# Swaps in a minibinder against a 3'-5' exonuclease domain-containing protein

The target was a 3'-5' exonuclease domain-containing protein from Fabaceae.

Target sequence: MATVTHRESRFNHDVLTVYLAGDYITVTVTASASVVKRWLSSTLYFSRTFVYFNRLVVGLGVHWTPGGRAPPLDTLQLCVGRRCLIFQLAHANGVPESLRTFLNDPNHTFVGFWNHSDRRKLKYSEYELEMFTDPLDLRLFCENLAQASVVEIVEKCLGFQIFKPSEIGRSMWYNSYLSDEQVTYATVDAYCAFLIGRNIRAWSIG

Starting binder and first reference: SEEGFIAHFKSDDDEDKDEYTITYLEVLLEELRANADFNSKEKRIIRKILEVILANAGGNEEIESLAHQALAALDAQQ

The predicted pose of the binder on its target:
């Protein structure tokens, strides 16, 4: 269903193209603070009209490697339109100030699924990433979907099927090389959250 | 300010400007086609931006085509 159509290694990041339901999403996978800074700068520049209108919707997701009582976060995903970042917190040697400013900006609307703990987990992670408010849980703003899986929510709200194998969701997210399946899994979550958030005008809910 | 924001769409680097303008227009056009609830103030600002982009297109046909498509999408909303 969703698939990687291109993958290229560059200095300090990978660039992939993920195909989903007719859409091509450009994904940057990195542990580099400077790459995150550039990604944010260009992404905000291309969306600057919606930033100006206070309409920016950001799909947000996190992953970790299973184990122990409270495993540290391994990745942070941010998706704006067809541009997705997978920031490998597990291997980062710092975070850029622009990321702290971005996450803590009250005029950005962060959205996701089953995300009630994400803000707390980011705050108590190694880099202490603060968010101004909790990201919206899209289950709560779509009719009769409060107990629904992400697959059910996506089918109801977007009209297409996605595949979320539990073995990928519970995989080794701390690996320095994320497999195509891990990148696809993380990207699909964040992109679908962005699409639904835009469709329901999530900026107007906050 | 509104005037200051709109002025950001003028270019000072021809090659990088065109590529960035094309990407901006593609993002804007997708949003205009996906979401039709912009208010009158927002539509006016978007129209002014597109006029500035067209005035500074320098004959770039892709920019002109995308900007005209965005204007058409904006007008289709009301």
């Amino acid at each position: 269903m969703a698939t990687v159509t291109h993958r290229e290694s560059r200095f300090n990041h990978d660039v992939l193209t993920v195909y989903l339901a007719g859409d091509y999403i450009t994904v940057t996978v990195t542990a580099s603070a400077s790459v995150v800074k550039r990604w944010l700068s260009s992404t905000l520049y291309f969306s600057r009209t919606f930033v100006y209108f206070n309409r920016l919707v950001v799909g947000l997701g996190v992953h970790w490697t299973p184990g122990g009582r409270a495993p540290p976060l391994d990745t942070l995903q941010l998706c704006v339109g067809r541009r997705c970042l997978i920031f490998q917190l597990a291997h980062a040697n710092g975070v850029p100030e622009s990321l702290r400013t971005f996450l803590n900006d009250p005029n950005h609307t962060f959205v996701g699924f089953w995300n009630h703990s994400d803000r707390r987990k980011l705050k108590y992670s190694e880099y202490e990433l603060e968010m101004f408010t909790d990201p919206l849980d899209l289950r709560l703003f779509c009719e009769n979907l409060a107990q629904a899986s992400v697959v059910e929510i996506v089918e109801k709200c977007l009209g297409f099927q996605i595949f979320k194998p539990s073995e990928i969701g519970r995989s080794m997210w701390y690996n320095s090389y994320l497999s195509d399946e891990q990148v696809t899994y993380a990207t699909v979550d964040a992109y679908c959250a962005f699409l639904i958030g835009r469709n329901i005008r999530a900026w107007s809910i906050g | 300010s509104e005037e200051g924001f709109i002025a950001h769409f003028k270019s000072d680097d021809d090659e990088d400007k065109d590529e960035y303008t094309i990407t901006y227009l593609e993002v804007l056009l997708e949003e205009l086609r996906a979401n039709a609830d912009f208010n009158s103030k927002e539509k006016r600002i978007i129209r002014k931006i597109l006029e500035v982009i067209l005035a500074n297109a320098g004959g770039n046909e892709e920019i002109e085509s995308l900007a005209h498509q965005a204007l058409a999408a904006l007008d289709a909303q009301q």

All structures were modeled, so every effect on binding described here is a prediction rather than a measurement.

## F9W and I45Y

The first mutant enlarged binder F9 in helix 1, which lay against target R48, and binder I45 in helix 3, which touched target F53. It was far inferior to the reference by the score. The new tyrosine reached target Y52 and F53, but the tryptophan only grazed target Y45, and binder F5 lost target T49 and Y52. Either larger ring may have unsettled helix 1.

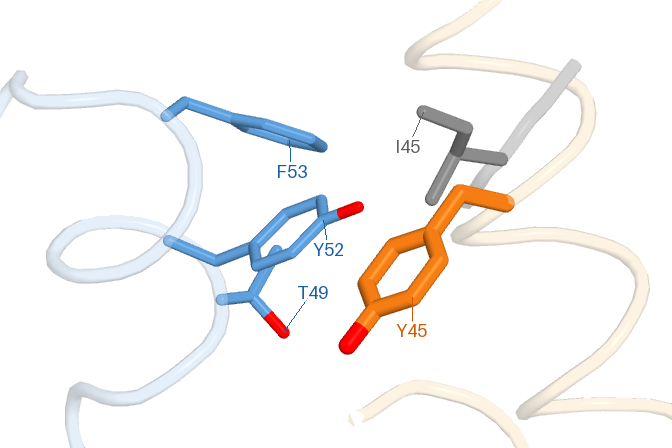
I45Y near target T49, Y52 and F53, with the old side chain gray, the new one orange and target residues blue. The close-ups each come from a single predicted structure, whose polar contacts are dashed; the text goes by what most predictions agree on, which may be fewer bonds.

## S1D and E2V

At the binder's N-terminus, S1 brushed target Y52, and E2 in helix 1 made a backbone hydrogen bond to it. By the score, this mutant was inferior. Binder D1 remained marginal, while V2 rested against target Y52 without the hydrogen bond. Losing that bond may have mattered, though neither swap was tested alone.

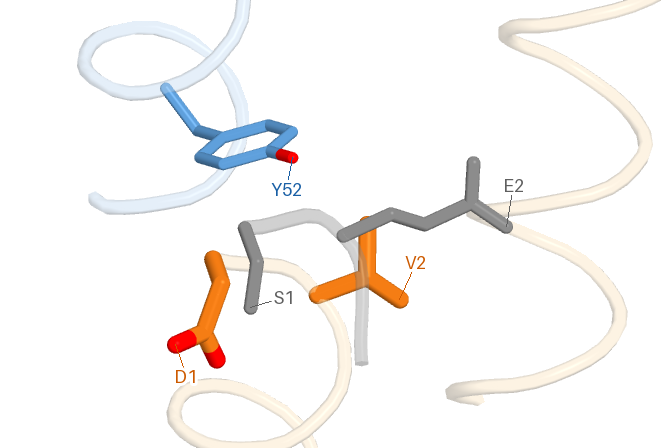
S1D and E2V beside target Y52.

## E42Q

Binder E42 in helix 3 leaned on target F53 and formed a salt bridge with R55. Its neutral counterpart proved superior by the score, and this mutant became the reference. Q42 kept the F53 contact, while binder E31 picked up a salt bridge to target R55 and binder L28 met target F50. An amide probably cost less than a charge to shield from water beside an aromatic ring.

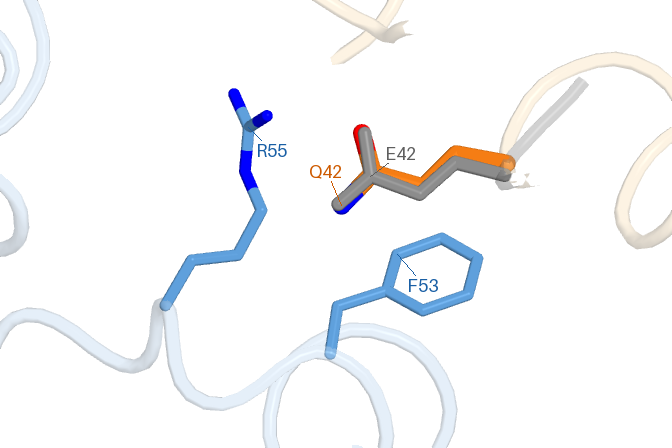
E42Q with target F53 and R55.

## T23Y and A34Q

Both swaps lengthened side chains in binder helix 2, where T23 touched target F46 and A34 touched target R198. The score placed the mutant as far inferior to the E42Q reference. Its position on the target was too uncertain to assign contacts. One or both sites may have lacked room for a larger residue.

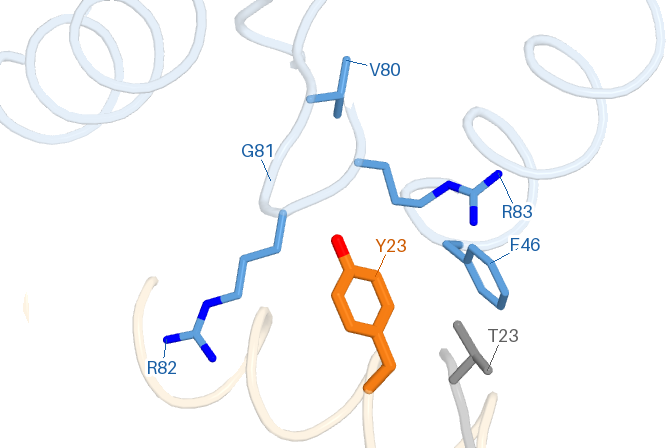
T23Y near target F46, R82 and R83.

## F38V

Binder F38, in the loop between helices 2 and 3, nestled against target F50, F53 and R55. Valine there was far inferior by the score, and the complex could not be modeled reliably. The short, branched side chain was probably unable to span the two target rings as phenylalanine had.

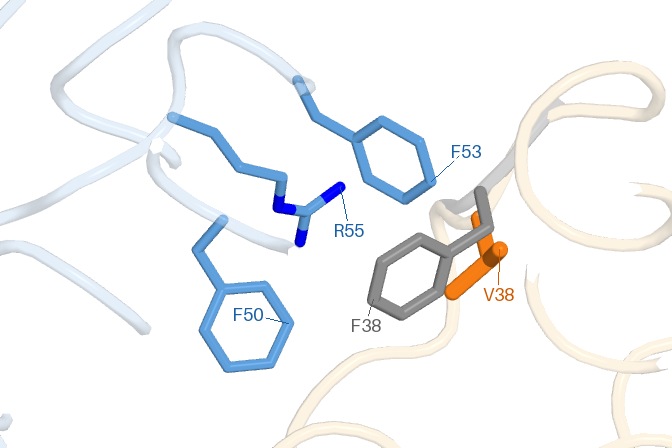
F38V overlaid on the reference pose, with target F50, F53 and R55.

## T23W and E30Q

In binder helix 2, T23 contacted target F46, while E30 formed salt bridges with target R82 and R198. Swapping both gave a mutant far inferior by the score, with no dependable binding geometry. The bulky indole, the lost negative charge or both could have been responsible.

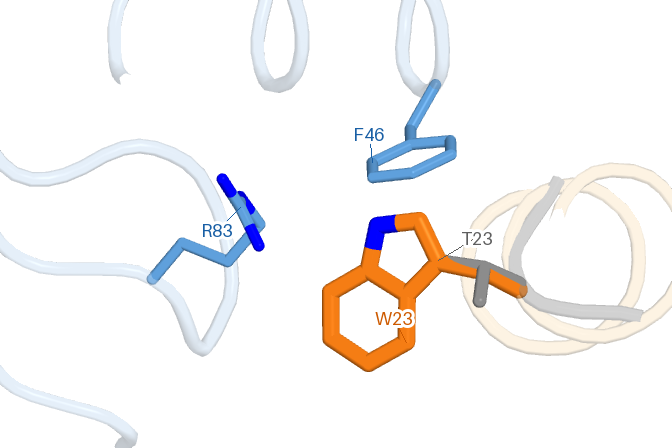
T23W placed on the reference pose, beside target F46 and R83.

## I46K

This swap put a charge at binder I46, a helix 3 residue resting on target F53. The result was far inferior by the score. No convincing arrangement of the complex emerged, plausibly because lysine brought an ammonium group into a nonpolar contact on an arginine-rich surface.

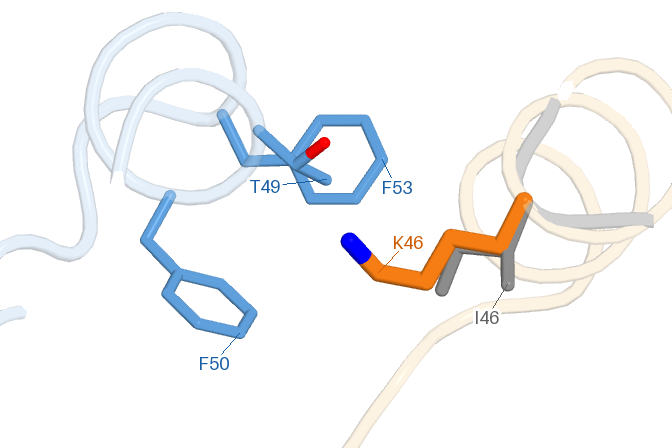
I46K superimposed on the reference pose, with target T49, F50 and F53.

## Q42K

Binder Q42 in helix 3, which touched target F53, became lysine. By the score, the mutant was far inferior to the reference, and its placement on the target was unresolved. Repulsion from nearby target R55 was a likely cause. Neutral glutamine had now fared better here than either charge.

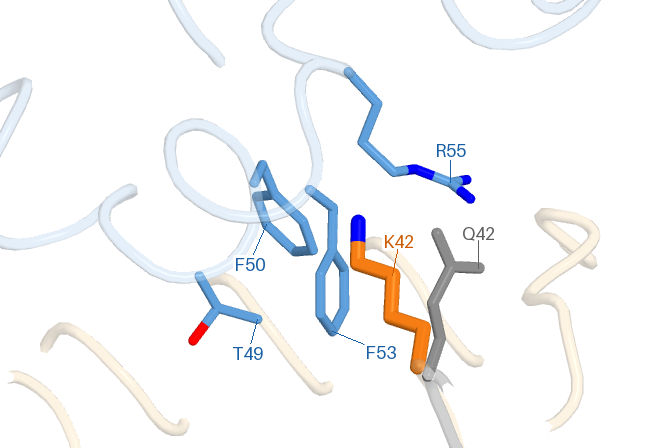
Q42K laid over the reference pose, near target F50, F53 and R55.

## Y20K and E31G

In binder helix 2, Y20 lay against target Y45 and F46. Binder E31 touched target F50 and R198 and formed salt bridges with R55 and R198. This pair of swaps was superior by the score and joined E42Q in the reference.

Binder K20 kept both aromatic partners, whereas G31 only skimmed target F50 and R198. In the binder loop, N35 and D37 gained backbone hydrogen bonds to target R201 and R55, respectively, although D37 lost its R55 salt bridge. Removing the glutamate side chain may have let the loop settle, but the two swaps' contributions were not separated.

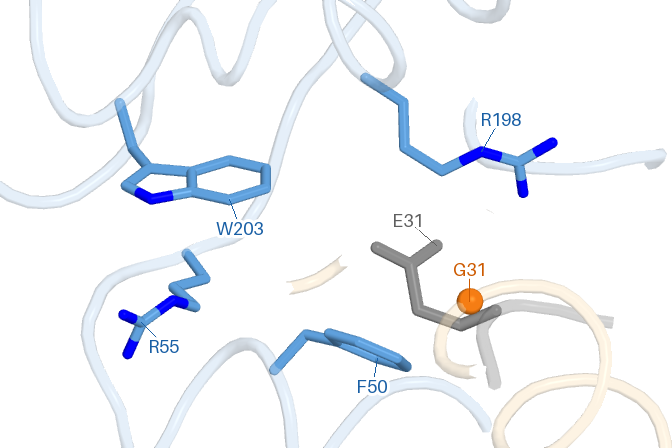
E31G among target F50, R55, R198 and W203.

## S1G and E30D

Terminal binder S1 made only glancing contact with target Y52, while E30 in helix 2 paired with target R82 and R198. The mutant was about level by the score, so the reference stayed. Binder G1 still grazed Y52, and D30 retained only the R82 salt bridge, suggesting that the bridge to R198 was dispensable here.

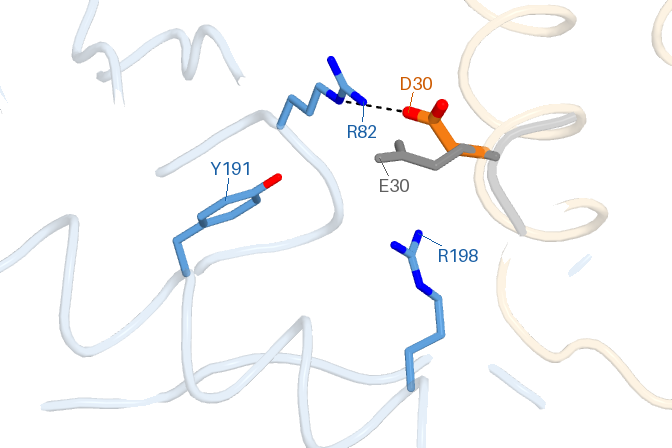
E30D with target R82, Y191 and R198.

## A36V and F38V

Two binder loop residues became valine: A36, which made a backbone hydrogen bond to target R55, and F38, which sat against target F50, F53 and R55. The combination came out far inferior by the score and gave no trustworthy model of the interface. F38V had done the same alone, so this mutant revealed little about A36V.

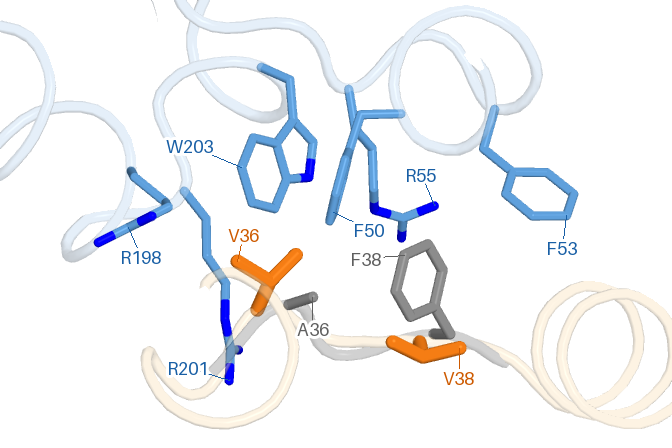
A36V and F38V overlaid on the reference pose, near target F50, F53, R55 and W203.

## H8S and A36V

Binder H8 in helix 1 had no consistent target partner, and loop residue A36 made its backbone hydrogen bond to target R55. Superior by the score, this mutant became the reference, carrying both swaps forward.

Binder V36 tucked against target F50, R55, R198 and W203, and binder D37 regained its R55 salt bridge. Binder S8 found no steady partner either. Valine filling a pocket of aromatic rings and arginine stems was the likelier explanation, though an effect of H8S could not be excluded.

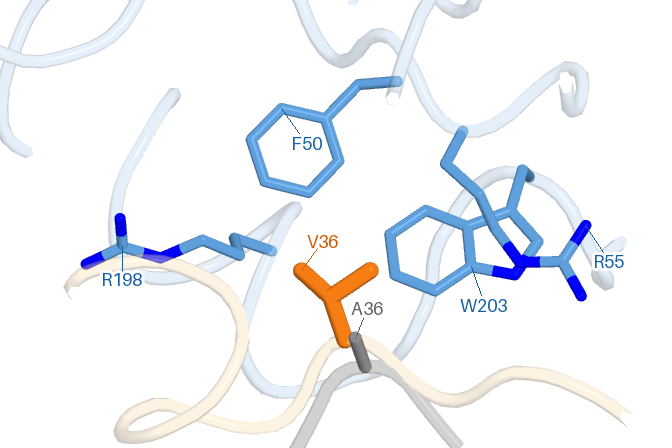
A36V among target F50, R55, R198 and W203.

## G31Y and N35D

Binder G31 in helix 2 scarcely reached target F50 and R198, while loop residue N35 hydrogen-bonded to target N199 and R201. Together the swaps were inferior by the score. Binder Y31 contacted target F50, F194 and R198, but D35 kept only the backbone bond to R201. Binder Y24, L28 and E30 also lost interactions with target R48, F50 and R198, respectively. The ring may have displaced helix 2, and aspartate lacked asparagine's side-chain hydrogen-bond donor.

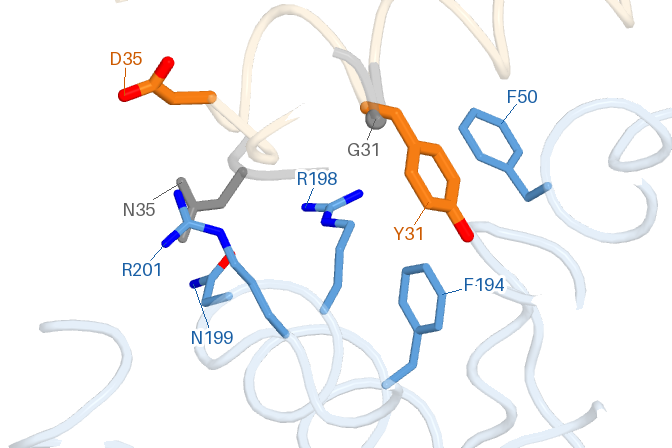
G31Y and N35D with target F50, F194, R198, N199 and R201.

## G31Y and D37V

Binder G31, in light contact with target F50 and R198, was swapped along with loop residue D37, which formed salt bridges with target R55 and R201. The score rated this mutant inferior too. Binder V37 kept only the backbone bond to R55. The tyrosine again met target F50, F194 and R198, while binder Y24, V27 and L28 lost packing contacts. Similar helix 2 losses in both G31Y mutants suggested crowding, although the missing salt bridges may also have counted.

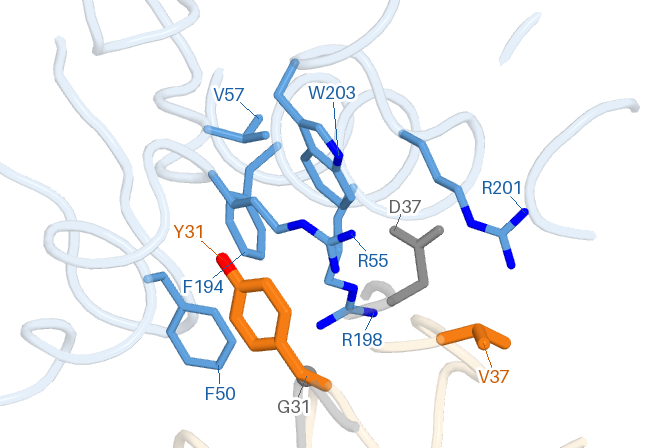
G31Y and D37V near target F50, R55, F194, R198 and R201.

## Y24I and Q42L

Binder Y24 in helix 2 lay against target R48 and T49 and hydrogen-bonded to T49. Binder Q42 in helix 3 touched target F53 and by now hydrogen-bonded to R55. With both made aliphatic, the mutant was far inferior by the score. It could not be placed with confidence, perhaps because neither new side chain could form hydrogen bonds.

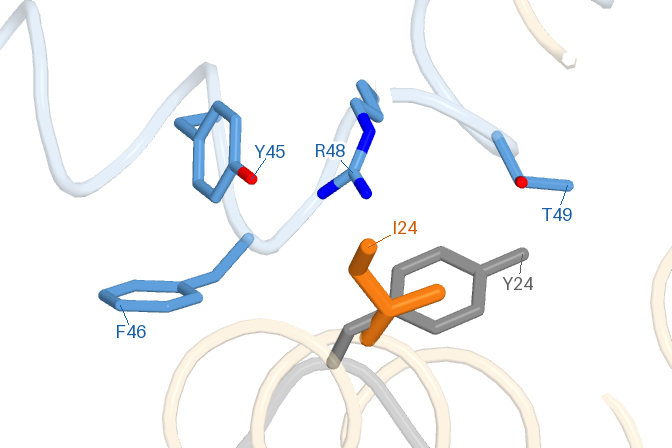
Y24I set on the reference pose, with target Y45, F46, R48 and T49.

## H8S, Y20K, E31G, A36V and E42Q together

The best design carried these five swaps. It was far superior to the starting binder by the score, and its interface was predicted with confidence.

Final sequence: SEEGFIASFKSDDDEDKDEKTITYLEVLLEGLRANVDFNSKQKRIIRKILEVILANAGGNEEIESLAHQALAALDAQQ

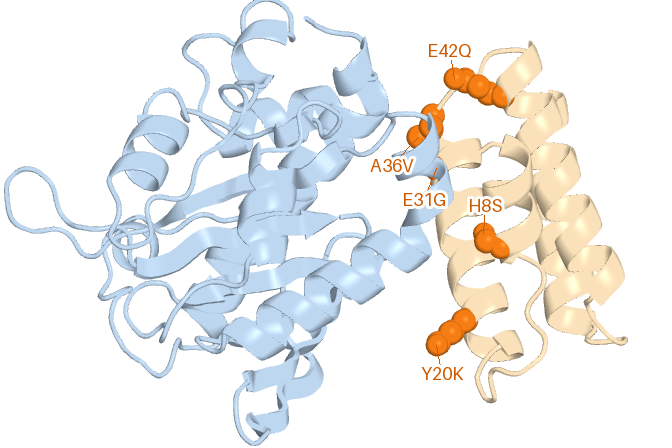
The final complex, with the target pale blue, the binder pale orange and side chains that differ from the start as orange spheres.

## What the predictions favored

The predictions favored nonpolar cover over target F50 and F53, edged by polar groups facing the arginines. Single swaps gave the clearest evidence: phenylalanine over valine at binder position 38, hydrophobic isoleucine over lysine at 46, and a neutral amide over either charge at 42.

Paired swaps pointed more tentatively to valine at binder position 36 beside target W203, glycine at 31, asparagine at 35 for target N199 and R201, and aspartate at 37 for target R55 and R201. Along binder helix 2, they supported small residues at 23 and 34, a hydrogen-bonding tyrosine at 24 and either acid at 30, facing target R82. Lysine was accommodated at binder position 20.

The binder changes to avoid were shrinking F38, placing lysine at 42 or 46 and, less certainly, adding large rings at 23 or 31. At 31, tyrosine's extra contacts came with losses along the rest of the helix.